The target is an IS3 family transposase from bacteria, possibly a single domain of the full protein.

Target sequence: NTDRPYQKLCTDISEFRYGNYDINHRVYLSPIMDLFSGEIISYNISSHPNMNCVMKPLKEVIQLLKDLPYRTTIHSDQGAQYQSHIWQKELKKNKIFQSMSRKGNCIDNSPMESFFHIMKAEIMDCNYDFKEDLISSMKIWIDYYNNHRIKTKLGGKSPVQYRKLSA

Starting nanobody (VHH) sequence: QVQLQESGGGLVQPGGSLRLSCAASGFTFSNHAMYWVRQAPEKGLEWVSTITNNGKFTYYKESVKGRFTVSRDNAKNTLYLQMNSLKPEDAAQYYCATGAMIGDKLEIRYRGQGTQVTVSS

Predicted complex (target, then binder):
Amino acid sequence: NTDRPYQKLCTDISEFRYGNYDINHRVYLSPIMDLFSGEIISYNISSHPNMNCVMKPLKEVIQLLKDLPYRTTIHSDQGAQYQSHIWQKELKKNKIFQSMSRKGNCIDNSPMESFFHIMKAEIMDCNYDFKEDLISSMKIWIDYYNNHRIKTKLGGKSPVQYRKLSA
Amino acid sequence: QVQLQESGGGLVQPGGSLRLSCAASGFTFSNHAMYWVRQAPEKGLEWVSTITNNGKFTYYKESVKGRFTVSRDNAKNTLYLQMNSLKPEDAAQYYCATGAMIGDKLEIRYRGQGTQVTVSS
């Protein structure tokens, strides 16, 4: 039970729709959240939910972790991306523990599920005609969430404020 | 046809205030993030501010943060920029625009003809 940044992370993918909401009007957000504060420490937004979508933010996070004197755990669901050889090899290479939720278990209300719910509630109440408009709003909201959204469980601080002031 | 018409520019002394407006038509205004950009003589376009389609989230160039406030009224299809504590370096032609941020650059889809802001000592 440690109370420091970068000890336990979680990740997942969520779909956002725009335009006429058909199969060709979707983008996918793959964030990595630090469970210490709920901060989104890296993310990728892509039209294609492929391995690059999840590997890009992982590689960015690995750079943040390389000088830590202890191993980080990354938690996910049992999505195909996280069961892939590429994902698991990269974690093992960098001495990162992998944890996965049990599939079909609906009782696990993860902080990531809450994050996606709040994000969609606040930015998807209007439509977006173009992919780039939606992506821009997503990036703006994540910046707001990290730096300006006050959380009661953090003593009225944002995730970034909490990380910087908990020293 | 998409139209964006800026207004509210003028001449003001340093420290003064202006409120710019942008009337929009020809598209579903509430489906688009809106941007303010500006251009001083012999300079490129400079992003100033962003407001999301629903009006709930705003973002500003660091040099104007705290002095400028962007807002929108989706029922009136109008975008606003309240500019306070104006400085000579704020003098420029101001445009409202649609588009998207690609990396650190705004890729403009449509913009208006602009309105001139002049700050004289």

The site spans target residues 121 to 144, where helical segments flank a loop running from D125 to F130. It mixes acidic side chains (E122, D125, D129, E132, D133) with hydrophobic and aromatic ones (I123, Y128, F130, I140, W141, Y144). Numbering is sequential along each chain and follows no antibody scheme. All structures and effects on binding described here are computed predictions, not laboratory measurements.

## Round 1: K56A

Binder K56, in CDR2, forms a salt bridge with target D125. Trimming it to alanine is predicted to weaken binding sharply, so the starting design remains the current lead. The variant cannot be placed reliably on the target, which suggests that the charge pair helps anchor CDR2.

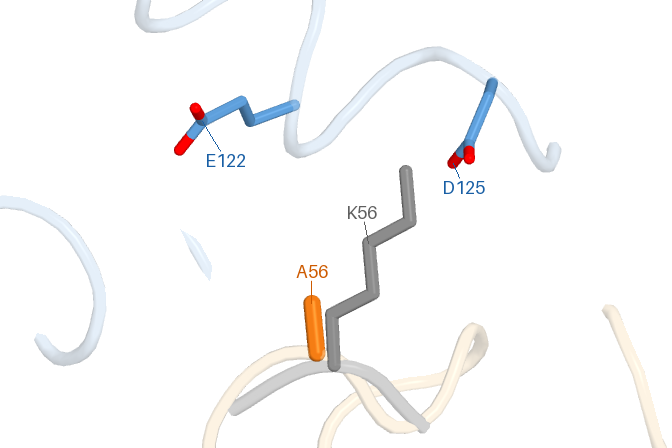
K56A laid onto the earlier pose, with the old side chain gray, the new one orange, and target E122 and D125 blue. Each close-up shows one of several predicted models, with close polar atoms joined by dashes; the text counts only contacts that most of the models share.

## Round 2: M101F

In CDR3, binder M101 hydrogen bonds through its backbone to target S136. Phenylalanine here is predicted to strengthen binding, and M101F enters the current lead. The new residue only grazes S136, so the contacts do not explain the gain.

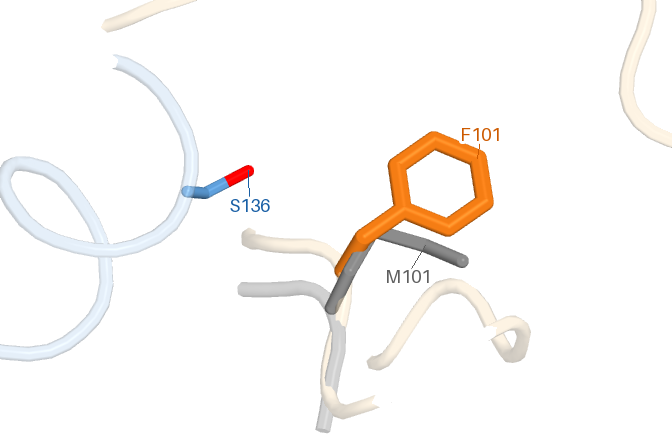
M101F beside target S136.

## Round 3: N54S

Binder N54, in CDR2, hydrogen bonds to target D125 and the backbone of E122 while resting against D125 and C126. With serine, predicted binding is much weaker, and N54 stays. No dependable pose emerges, perhaps because the shorter hydroxyl side chain cannot span both partners as the amide does.

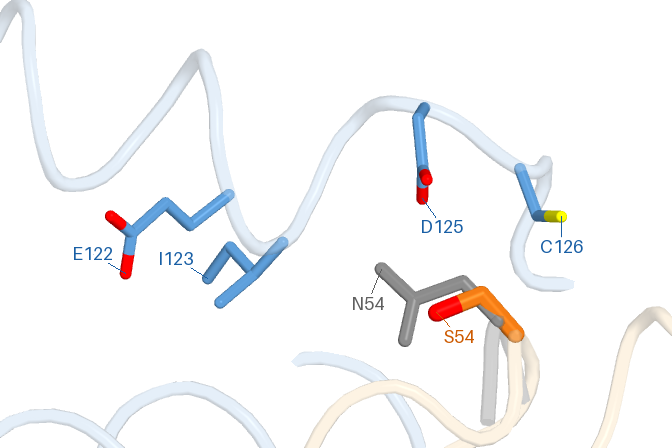
N54S with target E122, I123, D125 and C126.

## Round 4: F101H

Histidine replaces binder F101, which sits just within reach of target S136. The mutation is predicted to weaken binding and is dropped. Histidine makes the same glancing contact. A preference for a more hydrophobic ring is possible, but the contacts offer no evidence for it.

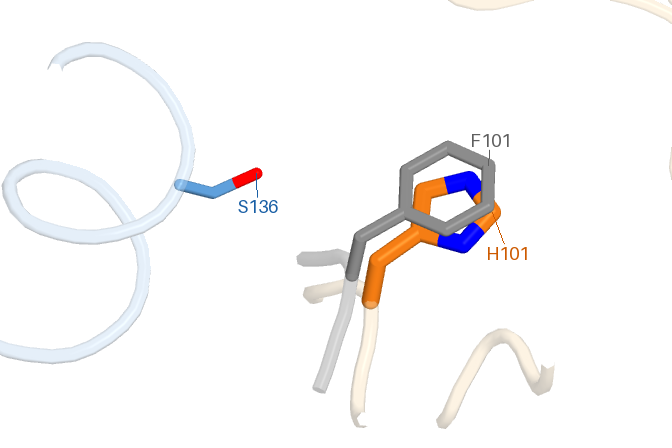
F101H next to target S136.

## Round 5: N54K

Binder N54, the hydrogen-bonding partner of target E122 and D125, becomes lysine. Modelled binding weakens greatly, leaving the current lead unchanged. The complex has no trustworthy arrangement despite the added positive charge near two acids. Together with N54S, this suggests that asparagine's size and geometry matter more here than charge complementarity.

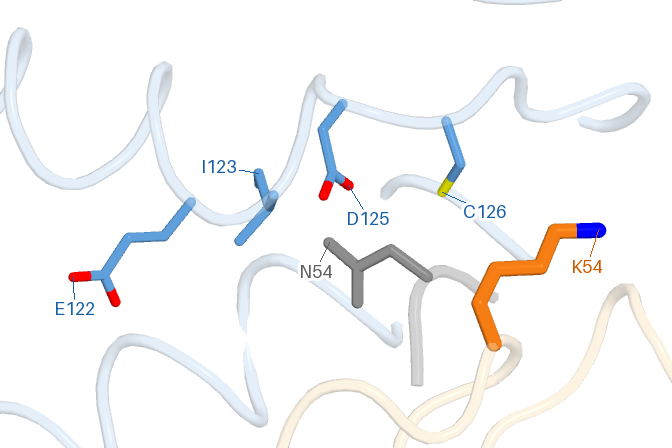
N54K among target E122, I123, D125 and C126.

## Round 6: K56Q/F101P

Glutamine replaces binder K56, which pairs with target D125, and proline replaces F101, which brushes target S136. The pair is predicted to weaken binding severely, and neither is kept. The pose is too uncertain to read. Loss of the positive charge would fit round 1, but proline could also distort CDR3, and the two effects cannot be separated.

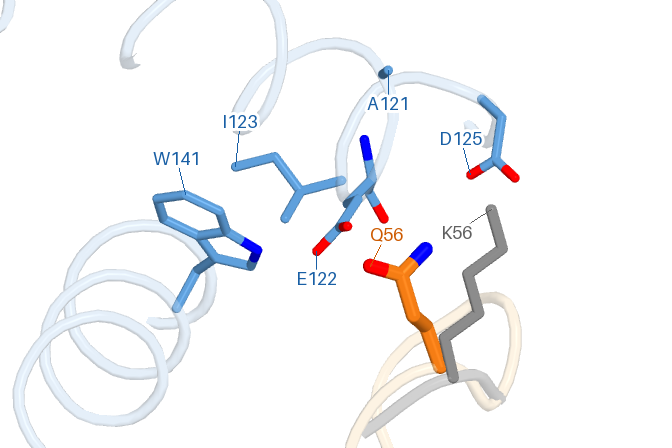
K56Q laid onto the earlier pose, near target E122, D125 and W141.

## Round 7: N53L

Binder N53, in CDR2, lies against target C126 and Y128 and hydrogen bonds to the backbone of N127. Leucine brings a large predicted weakening of binding, so N53 is retained. The variant has no convincing placement. Leucine is similar in size but nonpolar, and it probably leaves the target loop's backbone without a partner.

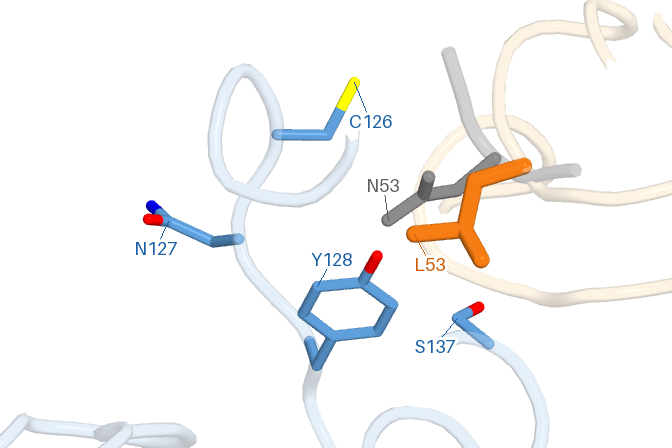
N53L with target C126, N127, Y128 and S137.

## Round 8: A33N

Binder A33, in CDR1, has no consistent contact with the target. Mutating it to asparagine is predicted to strengthen binding greatly, and this variant becomes the current lead.

N33 hydrogen bonds to target S137 and the backbone of D133. Binder N31 also gains a backbone-to-backbone hydrogen bond with target D129, and binder T52 meets target I140. The larger side chain seems to fill unused space and help its neighbours settle.

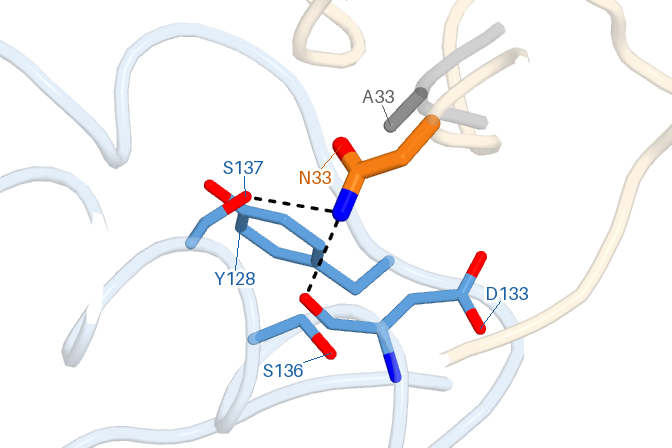
A33N facing target Y128, D133, S136 and S137.

## Round 9: R109Y

In CDR3, binder R109 leans on target F130 and forms a salt bridge with D133. Predicted binding weakens steeply with tyrosine, and the arginine stays. Y109 still touches F130, but the salt bridge is gone, as is a contact between binder N31 and target Y128. A neutral ring appears to be a poor substitute for a cation beside this acidic patch.

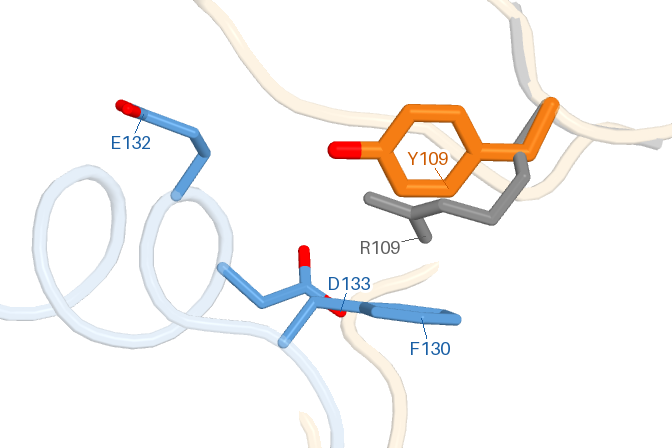
R109Y near target F130, E132 and D133.

## Round 10: T52I/Y59H

Both of these binder CDR2 residues touch target I140, and Y59 also hydrogen bonds to target D143. Together the mutations are predicted to strengthen binding, and both join the current lead.

I52 reaches target I123, S137 and I140, while H59 makes no lasting contact. Binder N53 adds hydrogen bonds to target Y128 and the C126 backbone, and binder F57 now meets target I123. Better hydrophobic packing around I52 is a plausible cause, although neither mutation is tested alone.

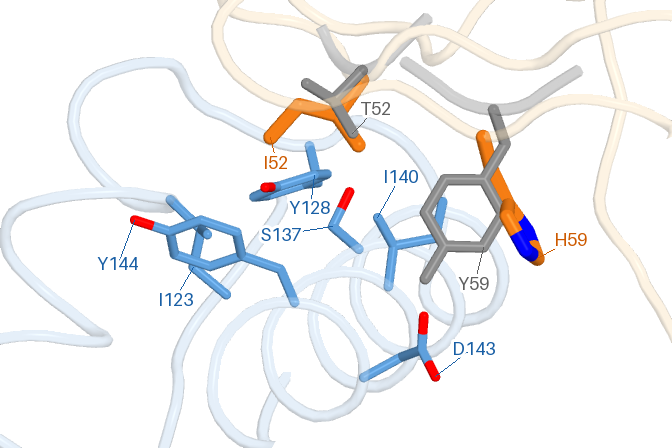
T52I/Y59H with target I123, S137, I140 and D143.

## Round 11: N33I/I102V

Binder N33 hydrogen bonds to target D133 and S137, and binder I102, in CDR3, rests on target E132. This double mutation is predicted to weaken binding and is set aside.

I33 keeps its backbone hydrogen bond to D133 and contacts D133, S136 and S137, whereas V102 loses hold of E132. Binder H59 engages target I140 and D143, but binder N53 loses its bonds to target C126 and Y128, and binder N54 parts from C126. Either mutation could be responsible.

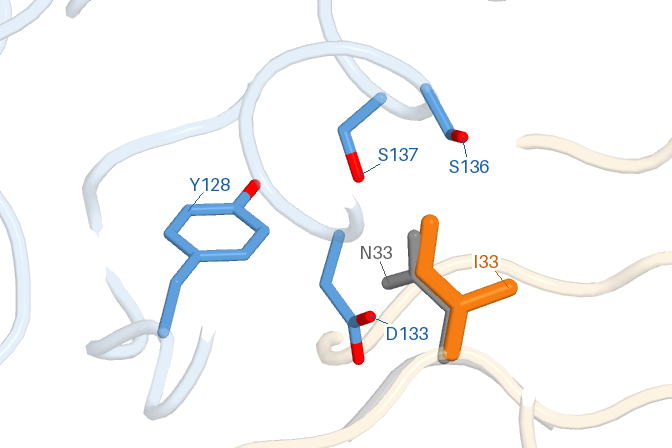
N33I beside target Y128, D133, S136 and S137.

## Round 12: N33H/F57Y

Histidine replaces binder N33, the partner of target D133 and S137. Tyrosine replaces CDR2 residue F57, which nestles among target E122, I123, W141 and Y144. Binding is predicted to weaken, so the current lead stands.

H33 still hydrogen bonds to S137 and the D133 backbone. Y57, however, touches only target I140. Binder I52 loses target I123 and S137, and binder N31 loses its backbone bond to target D129. The extra hydroxyl may fit poorly where F57 sits, though histidine could share the blame.

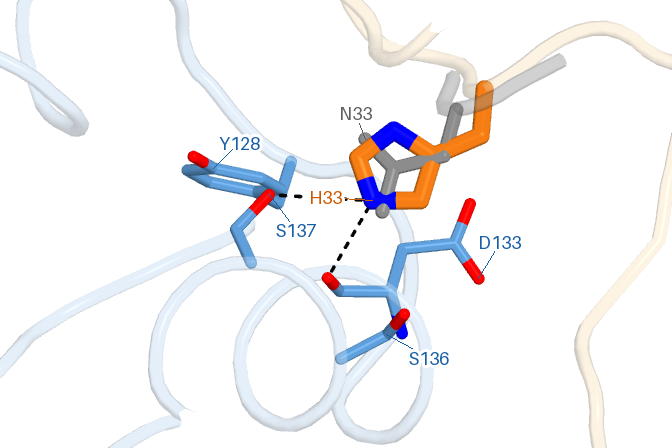
N33H with target Y128, D133, S136 and S137.

## Round 13: N33L

Binder N33, with its hydrogen bonds to target D133 and S137, now changes alone to leucine. Predicted binding is essentially unchanged, and the current lead keeps N33.

L33 lies against target Y128, D133 and S136 and retains its backbone bond to D133, while binder N53 loses its bond to target C126. Packing apparently makes up for the missing side-chain hydrogen bonds, so the gain in round 8 may owe much to filling space.

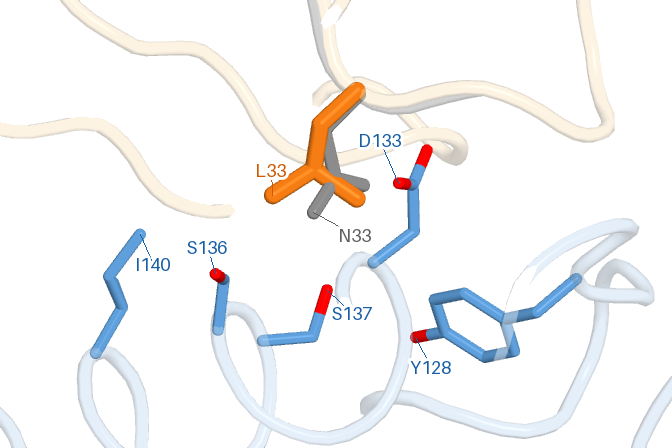
N33L among target Y128, D133, S136, S137 and I140.

## Round 14: H32R

Binder H32, in CDR1, hydrogen bonds to target D129 and contacts both D129 and F130. Arginine leaves modelled binding about where it was and is not adopted.

R32 stays against both residues and forms a salt bridge with target D133, while binder R109 loses its own. Binder H59 gains contact with target I140, and binder I102 loses target E132. One arginine seems simply to take over from the other at D133.

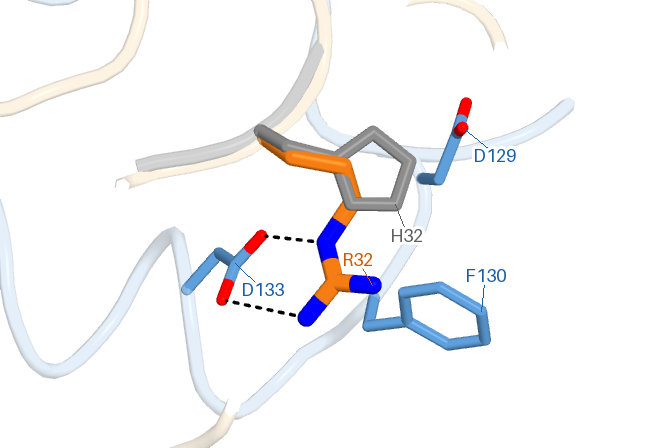
H32R near target D129, F130 and D133.

## Round 15: N31I/F57R

Binder N31, in CDR1, touches target N127 and hydrogen bonds to D129 through both backbone and side chain. Binder F57 sits against target E122, I123, W141 and Y144. Changing them to isoleucine and arginine is predicted to weaken binding drastically, and both mutations are discarded.

No reliable pose remains. Removing a polar partner from D129 and putting a charge into a largely hydrophobic patch could each contribute.

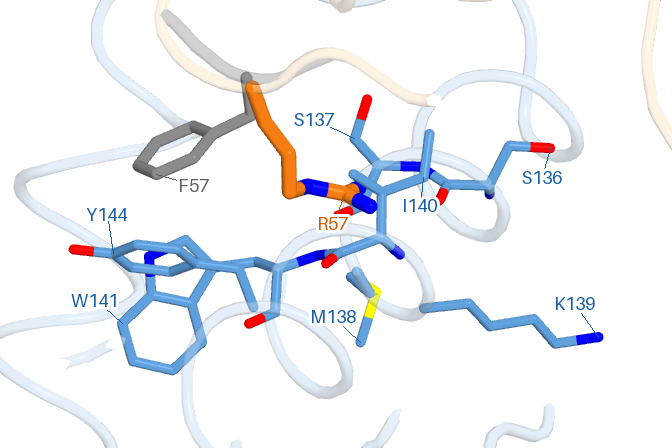
F57R laid onto the earlier pose, with target residues including I140, W141 and Y144.

## The resulting design

The best design is the lead from round 10, carrying A33N/T52I/Y59H/M101F. It is predicted to bind much more strongly than the starting nanobody, and its interface is modelled with confidence.

Final sequence: QVQLQESGGGLVQPGGSLRLSCAASGFTFSNHNMYWVRQAPEKGLEWVSTIINNGKFTHYKESVKGRFTVSRDNAKNTLYLQMNSLKPEDAAQYYCATGAFIGDKLEIRYRGQGTQVTVSS

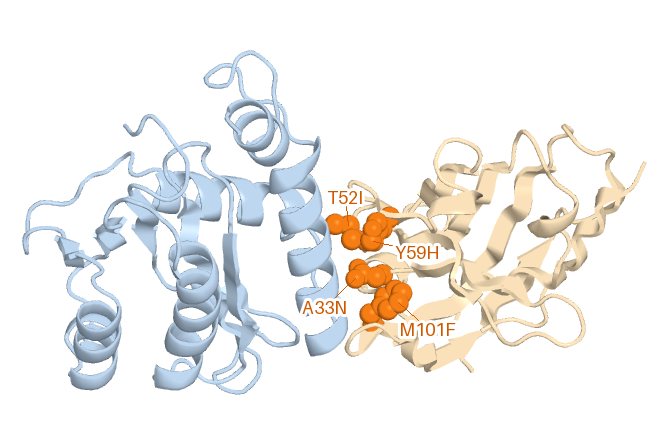
The final complex, with the target pale blue, the binder pale orange, and the side chains changed by A33N/T52I/Y59H/M101F as orange spheres.

## What this target wants

The predictions favor precise polar contacts along the target loop. Binder N53 and N54 supply amides that reach the target backbone, while K56 and R109 supply positive charges for target D125 and D133. Binder N31 and H32 meet target D129, and arginine is tolerated at 32 without benefit.

Nearby, the models favor hydrophobic side chains, with binder I52 and F57 covering target I123, I140, W141 and Y144, although this evidence comes only from paired mutations. Binder position 33 appears to want more bulk than alanine, with asparagine and leucine serving about equally. Phenylalanine fares best of the residues tried at 101, for reasons the contacts leave open.

The predictions argue against neutralizing binder K56 or R109, putting leucine at 53, or replacing N54 with serine or lysine. Even on this acidic site, positive charge appears useful only where it fits and has an available partner.